# Shaping a nanobody against a UPF0033 domain

The target is a UPF0033 domain-containing protein from an unclassified member of the Desulfobacteraceae, and the sequence used here may be just one domain of it.

Target sequence: MLQKNIHHLDIRGAIAPITFLQVNRAFREMKHGEILEIQGDDADTRQDIFQVMNMFHYQIVGIEDRKTFFRICLKKR

The binder is a nanobody of 113 residues, numbered sequentially along the chain rather than by an antibody scheme.

Starting binder: EVQLVESGGGVVQPGGSLRLSCVASRIIVSKYVMAWYRQTPGNQRDWLATINPKGTLSYADSVKGRFTVSRDNAKNTVYLQMNSLRPEDTALYYCRDDIRGYWGQGTLVTVSS

The two are predicted to dock like this:
């Protein structure tokens, strides 16, 4: 039950427009209250994520930044 | 270049309140995901709160219910209202453009008797 509420998307190494398509599809198909955990690796990918997210109602529930990757957790509203 | 300048830090007793400000230049704060982080010596910067372009507020569990993020678009400023402060809230507090990764210089908050 709890695992069905957390979706994972690893887009390290992806570039636009693939990035846009993957994030959009993953988030659009989620139900209200579900969480998407996105793992990326650079600033361009981070910008792509938030550019897509401007089209949705979401809440950030976690951000983790490391040397070689970041992880952003988004809750669908 | 983008500049973010935090202010409002200081020394406060446990249970007290402080309001931090982040004045931005060369960025329109209402167009970006703006965030507050904090850091203690030897540790990573921890995410605390965000306000997105739509005005949606998000909080880390550790501060939810005690901290409130807001912005004043006319002053191009983001705020962090901190209530019910605890000694573990002692840290250097940073404003960030969370999309592009620009940081302010930080403002120190000390919670001690």
């Amino acid at each position: 039950m709890l695992q069905k509420n957390i979706h994972h998307l690893d887009i390290r190494g992806a570039i636009a427009p693939i990035t846009f398509l993957q994030v959009n599809r993953a988030f659009r198909e989620m139900k209200h209250g579900e969480i998407l955990e996105i793992q990326g690796d650079d600033a361009d990918t981070r910008q792509d994520i938030f550019q897509v997210m401007n089209m949705f109602h979401y809440q950030i529930v976690g951000i983790e930044d490391r040397k070689t990757f970041f992880r952003i957790c988004l809750k669908k509203r | 270049e983008v500049q973010l300048v935090e202010s409002g830090g200081g020394v406060v007793q446990p249970g007290g309140s402080l309001r931090l400000s982040c004045v931005a230049s060369r960025i329109i704060v209402s167009k970006y995901v703006m965030a507050w982080y904090r850091q203690t010596p030897g540790n990573q910067r921890d995410w605390l709160a965000t306000i997105n372009p739509k005005g949606t507020l998000s909080y880390a569990d550790s501060v939810k219910g005690r901290f409130t993020v807001s912005r004043d678009n006319a002053k191009n400023t983001v705020y962090l209202q901190m209530n019910s402060l605890r000694p573990e809230d002692t840290a250097l507090y940073y404003c960030r453009d969370d999309i592009r990764g620009y940081w302010g210089q930080g403002t120190l908050v000390t919670v001690s008797s």

The site on the target combines a helical face, running from Arg46 to Asn54, with a loop at Phe56 and His57 and strand residues from Tyr58 to Arg66. Every structure here is computed, and every effect comes from a predicted rating of the interface rather than from a measurement. Each candidate is built on the running best and compared with it.

## CDR2, CDR3 and the surfaces they face

It would seem that replacing binder Lys54 with Tyr and Ser58 with Met leaves predicted affinity far lower. In the starting design these CDR2 residues both hydrogen-bond to target backbone, Lys54 at Asn54 and Phe56, and Ser58 at Ile60. The candidate has no reliable modelled placement, so we cannot inspect new contacts or divide the blame.

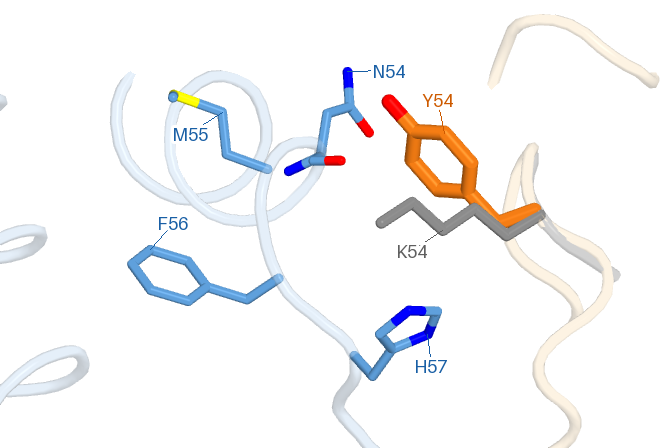
Binder Lys54 to Tyr, laid onto the earlier pose near target Asn54, Phe56 and His57, with the old side chain gray, the new one orange and the target blue. In every panel, a dashed line is a polar contact in that particular model; some don't hold up in repeat predictions, and the text doesn't count them.

Now, when it comes to Ile99 to Asn in CDR3, predicted binding gets better. Ile lies against target Gln47 and Phe50, whereas Asn keeps only Phe50, and binder Lys54 also loses its bond to the Phe56 backbone. These losses do not explain the gain, though a polar side chain may suit a spot beside a glutamine. Asn99 is carried forward.

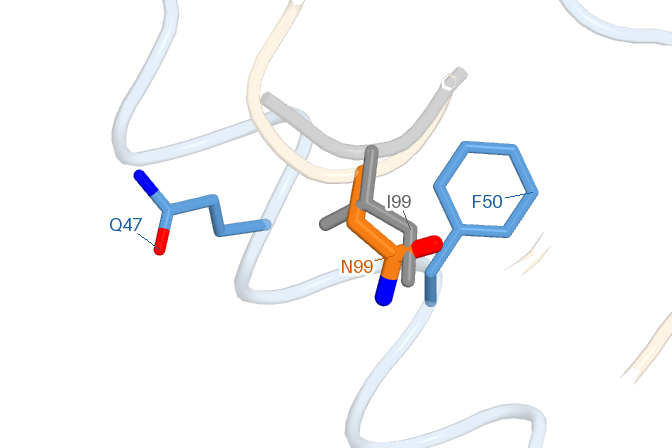
Binder Ile99 to Asn, with target Gln47 and Phe50.

The Asp98 to Glu variant is predicted to be a stronger binder than the running best. Both acids form a salt bridge and a backbone hydrogen bond with target Arg46, but Glu also rests against Phe50. Its extra methylene probably lets it reach the ring without giving up the charge pair. Glu98 joins the running best.

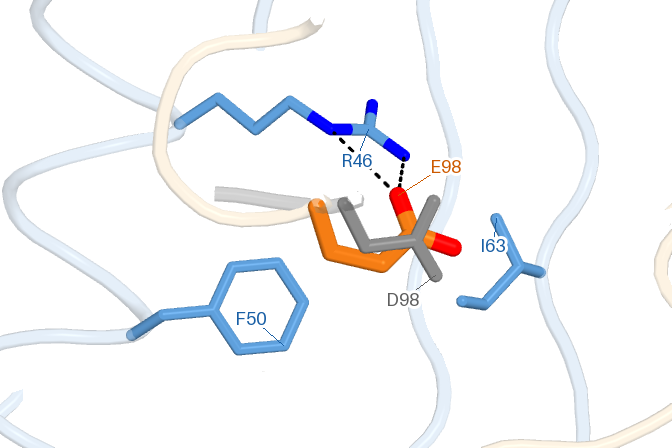
Binder Asp98 to Glu, with target Arg46, Phe50 and Ile63.

Changing Thr50 to Asp together with Arg100 to Gly leaves predicted affinity far lower. Binder Thr50 sits against target Ile60 and Arg100 against Gln47, and with both replaced the model finds no convincing pose. A carboxylate pressed against an isoleucine would be costly, but this candidate cannot separate the two replacements.

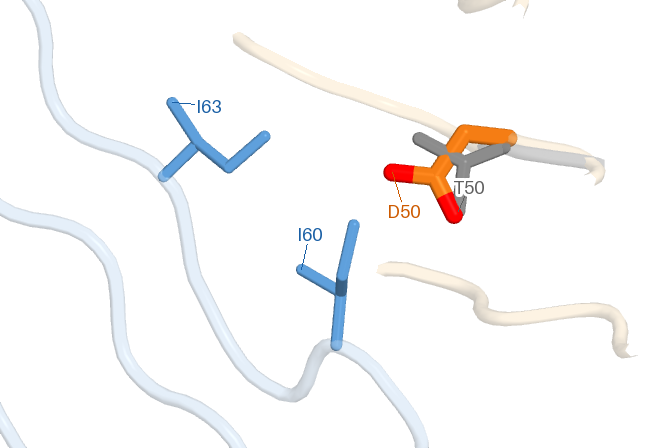
Binder Thr50 to Asp, laid onto the earlier pose beside target Ile60 and Ile63.

With Asn99 to Phe, modelled binding gets worse. The new ring meets target Gln47 and Gln51 and loses the contact Asn makes with Phe50, so it ends up in polar company. Since Asn outperforms both Ile and Phe, I infer that this position prefers a small polar side chain to a hydrophobic one.

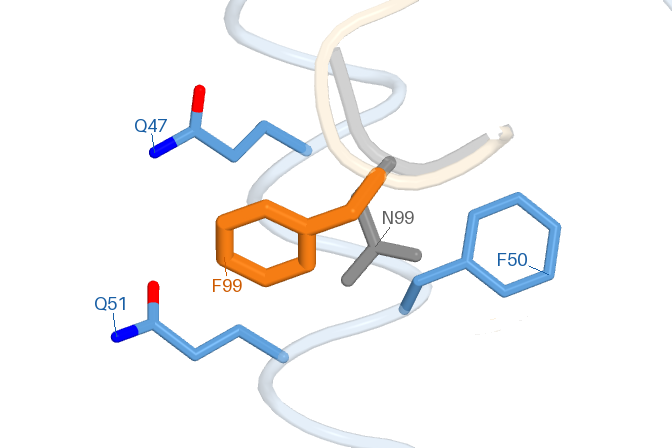
Binder Asn99 to Phe, with target Gln47, Phe50 and Gln51.

## The strand edge and the helical face

The Ser58 to Ala variant is predicted to be a much weaker binder than the running best. Ala still touches target Ile60 and adds Gln59, while binder Glu98 picks up Ile63, but the hydrogen bond to the Ile60 backbone is gone. Only a hydroxyl has been removed, which suggests that this bond matters more than the added packing.

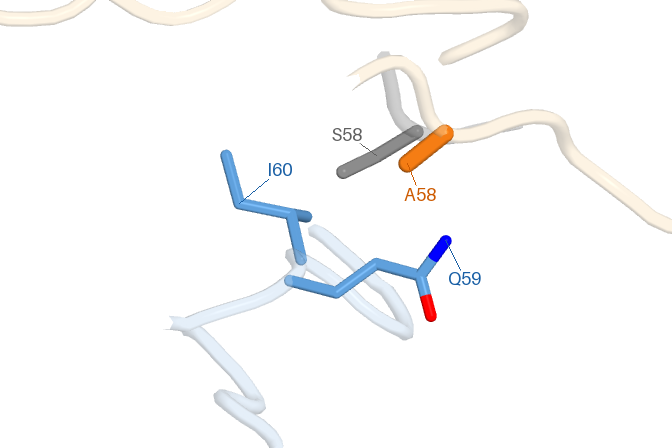
Binder Ser58 to Ala, with target Gln59 and Ile60.

It would seem that Arg96 to Tyr leaves predicted affinity lower. Binder Arg96 sits uncomfortably near the positive charge of target Arg46, but it also forms a salt bridge with Asp65. Tyr gives up that bridge and only grazes Arg46, and Glu98 loses its backbone bond to Arg46 too. The bridge appears to be worth the nearby repulsion.

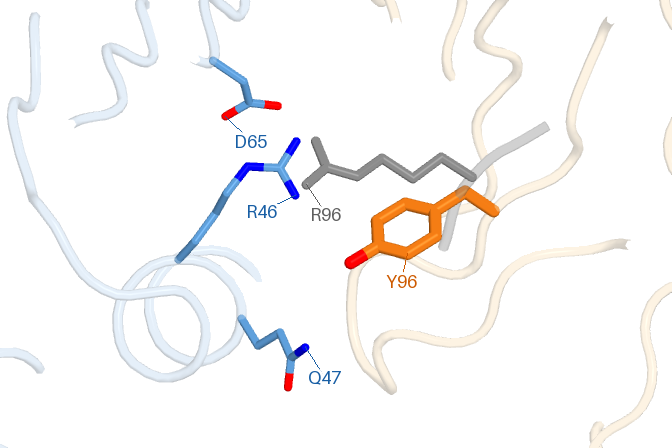
Binder Arg96 to Tyr, with target Arg46, Gln47 and Asp65.

As for Asn52 to Asp, predicted binding gets worse. Binder Asn52 just brushes target Tyr58, whereas Asp hydrogen-bonds to it. Nearby, binder Lys54 regains its bond to the Phe56 backbone and slips off His57. The contacts give no clear reason for the decline, although sheltering a charge from water may cost more than the new bonds return.

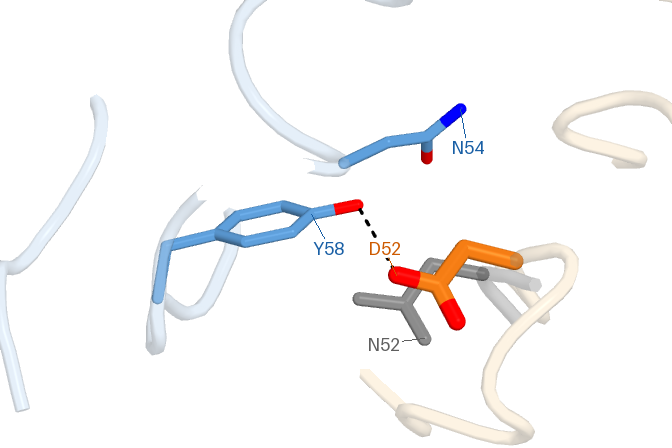
Binder Asn52 to Asp, with target Asn54 and Tyr58.

## CDR1 and the loops beside it

The Val33 to Leu variant is modelled as a weaker binder than the running best. Val meets target Phe50, and Leu reaches both Phe50 and Ile60, which looks attractive. However, binder Glu98 loses its backbone bond to Arg46, so the larger side chain may be nudging the helix and CDR3 out of their fit.

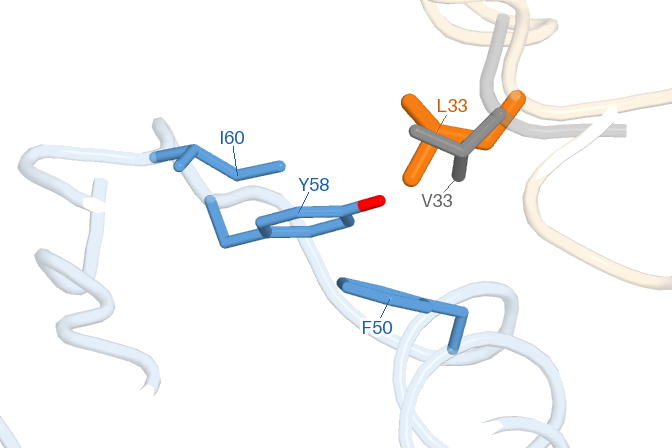
Binder Val33 to Leu, with target Phe50, Tyr58 and Ile60.

Replacing Val29 with Ile and Ser30 with Arg leaves predicted affinity about where it was. Neither CDR1 position holds a lasting contact with the target before or after, so a neutral result makes sense. The running best stays as it is.

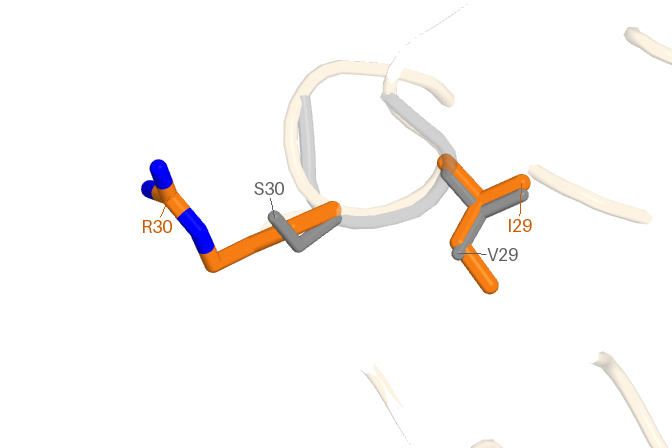
Binder Val29 to Ile and Ser30 to Arg, with no target residue near enough to draw.

When it comes to Tyr32 to Asn combined with Arg100 to Gly, predicted binding gets better. Binder position 32 has no consistent target contact with either side chain. At position 100, Arg's packing against target Gln47 gives way to a hydrogen bond from the Gly backbone, perhaps allowed by glycine's flexibility. Elsewhere, binder Lys54 settles against Phe56 and Glu98 loses its backbone bond to Arg46.

Both replacements are carried forward, and neither can take the credit alone. Because Gly100 is tolerated here, Thr50 to Asp becomes the likelier culprit in the earlier pairing.

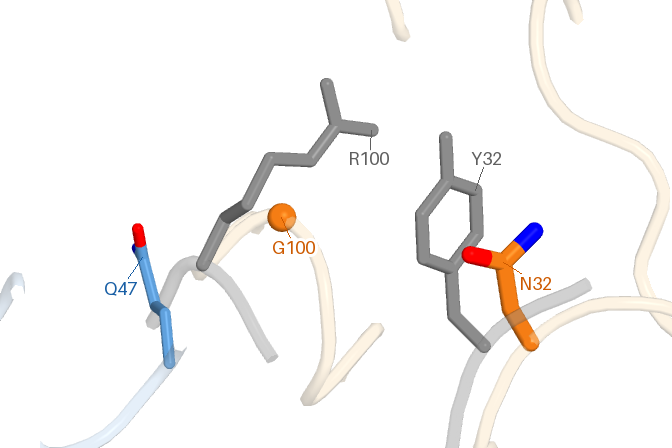
Binder Arg100 to Gly and Tyr32 to Asn, with target Gln47.

The Lys31 to Ile variant is expected to bind more weakly than the running best. Lys makes only a glancing contact with target Asn54, and Ile makes none that persists. So small a change hardly explains the result, though an exposed hydrophobic residue may suit the loop less well.

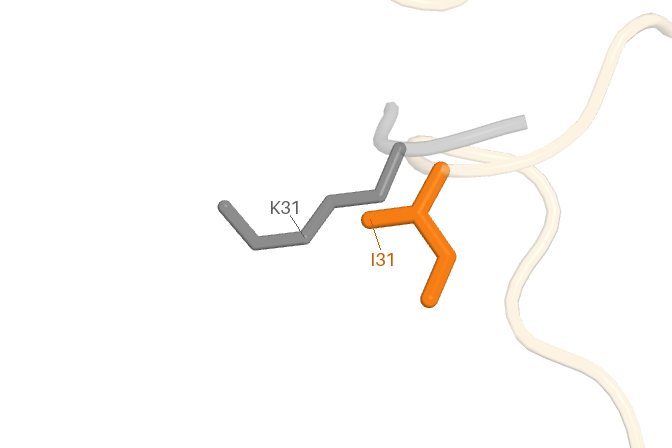
Binder Lys31 to Ile, with no target residue near enough to draw.

## Along the target's loop and strand

It would seem that Lys54 to His leaves predicted affinity essentially unchanged. In the running best, binder Lys54 lies against target Phe56 and His57. His keeps the His57 contact and hydrogen-bonds to the backbone of Asn54 and Phe56. The two arrangements appear to be worth about the same, and Lys stays.

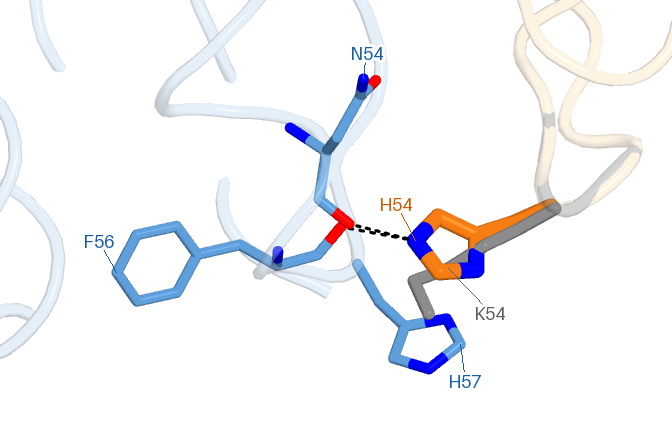
Binder Lys54 to His, with target Asn54, Phe56 and His57.

With Ser58 to Leu, predicted binding gets far worse, and the model can no longer place the binder with confidence. Like Ala and Met, Leu has no hydroxyl to offer the target's Ile60 backbone, and it adds bulk as well. Losing Ser58 could therefore be enough to account for the result of the Lys54 to Tyr, Ser58 to Met candidate.

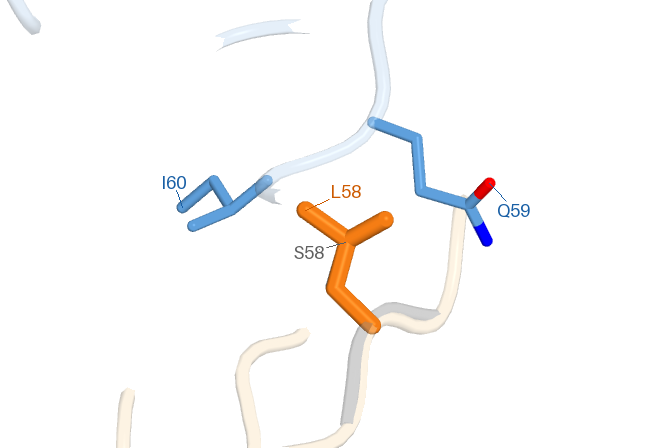
Binder Ser58 to Leu, laid onto the earlier pose beside target Gln59 and Ile60.

The variant with Leu57 to Tyr and Glu98 to Tyr is predicted to be a far weaker binder than the running best. Binder position 57 keeps its backbone bond to target Gln59. Tyr98 makes a backbone bond to Arg46 and spreads across Arg46, Phe50, Ile63 and Ile72, but it cannot form the salt bridge.

The rest of the binder shifts as well. Tyr37 switches its hydrogen bond from target Arg46 to Asp65, Trp47 leaves Ile60 and Lys54 leaves Phe56, while Val33 gains Ile60 and Asn52 bonds to the Tyr58 backbone. I suspect the lost charge pair and the bulk at position 98, though Tyr57 may contribute.

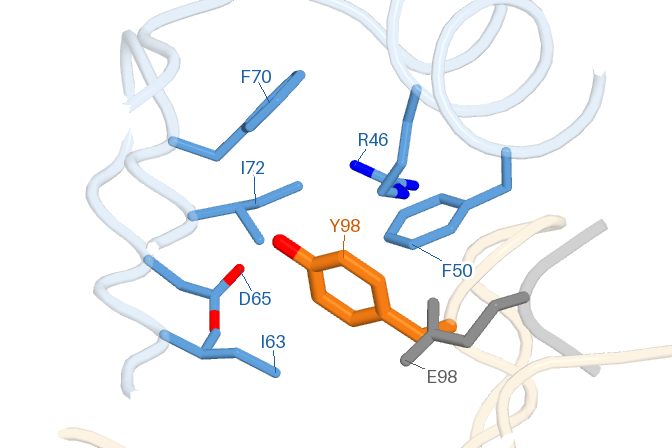
Binder Glu98 to Tyr, with target Arg46, Phe50, Ile63, Asp65, Phe70 and Ile72.

Changing Leu57 to Val along with Arg96 to Pro leaves predicted affinity lower. Val preserves the backbone bond to target Gln59, while Pro loses hold of the target altogether, including the salt bridge with Asp65. That echoes Arg96 to Tyr, although an effect of Val57 or of proline's stiffness cannot be excluded.

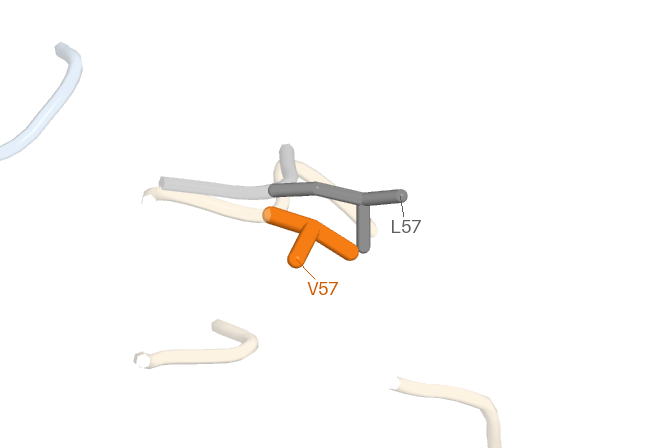
Binder Leu57 to Val, with no target residue near enough to draw.

## What the target wants from a binder

The best design overall carries Tyr32 to Asn, Asp98 to Glu, Ile99 to Asn and Arg100 to Gly. It is predicted to bind far better than the starting nanobody, and its interface is modelled with confidence.

Final binder: EVQLVESGGGVVQPGGSLRLSCVASRIIVSKNVMAWYRQTPGNQRDWLATINPKGTLSYADSVKGRFTVSRDNAKNTVYLQMNSLRPEDTALYYCRDENGGYWGQGTLVTVSS

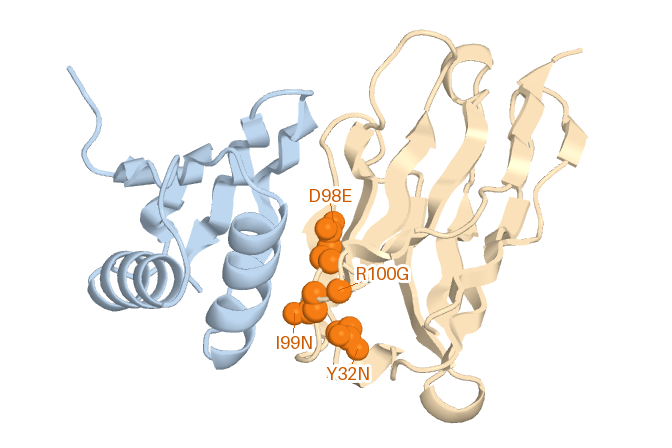
The final complex, with the target pale blue, the binder pale orange and the side chains that differ from the start as orange spheres.

Along the target's strand, the predictions favor Ser at binder position 58, hydrogen-bonded to the Ile60 backbone, next to the main-chain bond from position 57 to Gln59. Binder Thr50 and Trp47 cover Ile60, and Trp47 extends as far as Ile63, although that tryptophan is never varied.

Around the helix, they favor complementary charges, with binder Glu98 pairing with target Arg46 while touching Phe50, and Arg96 pairing with Asp65. Compact residues do best nearby: Val33 against Phe50, a polar Asn99 and, at least alongside Asn32, a Gly100 whose backbone bonds to Gln47. There is some freedom at positions 29 and 30, and position 54 takes Lys or His.

The predictions argue against removing the Ser58 hydroxyl or either salt bridge, putting an acid at 52 or probably at 50, and placing larger or more hydrophobic residues at 31, 33 and 99. On this surface, extra contacts repeatedly fail to improve predicted binding when a well-placed polar interaction is lost along the way.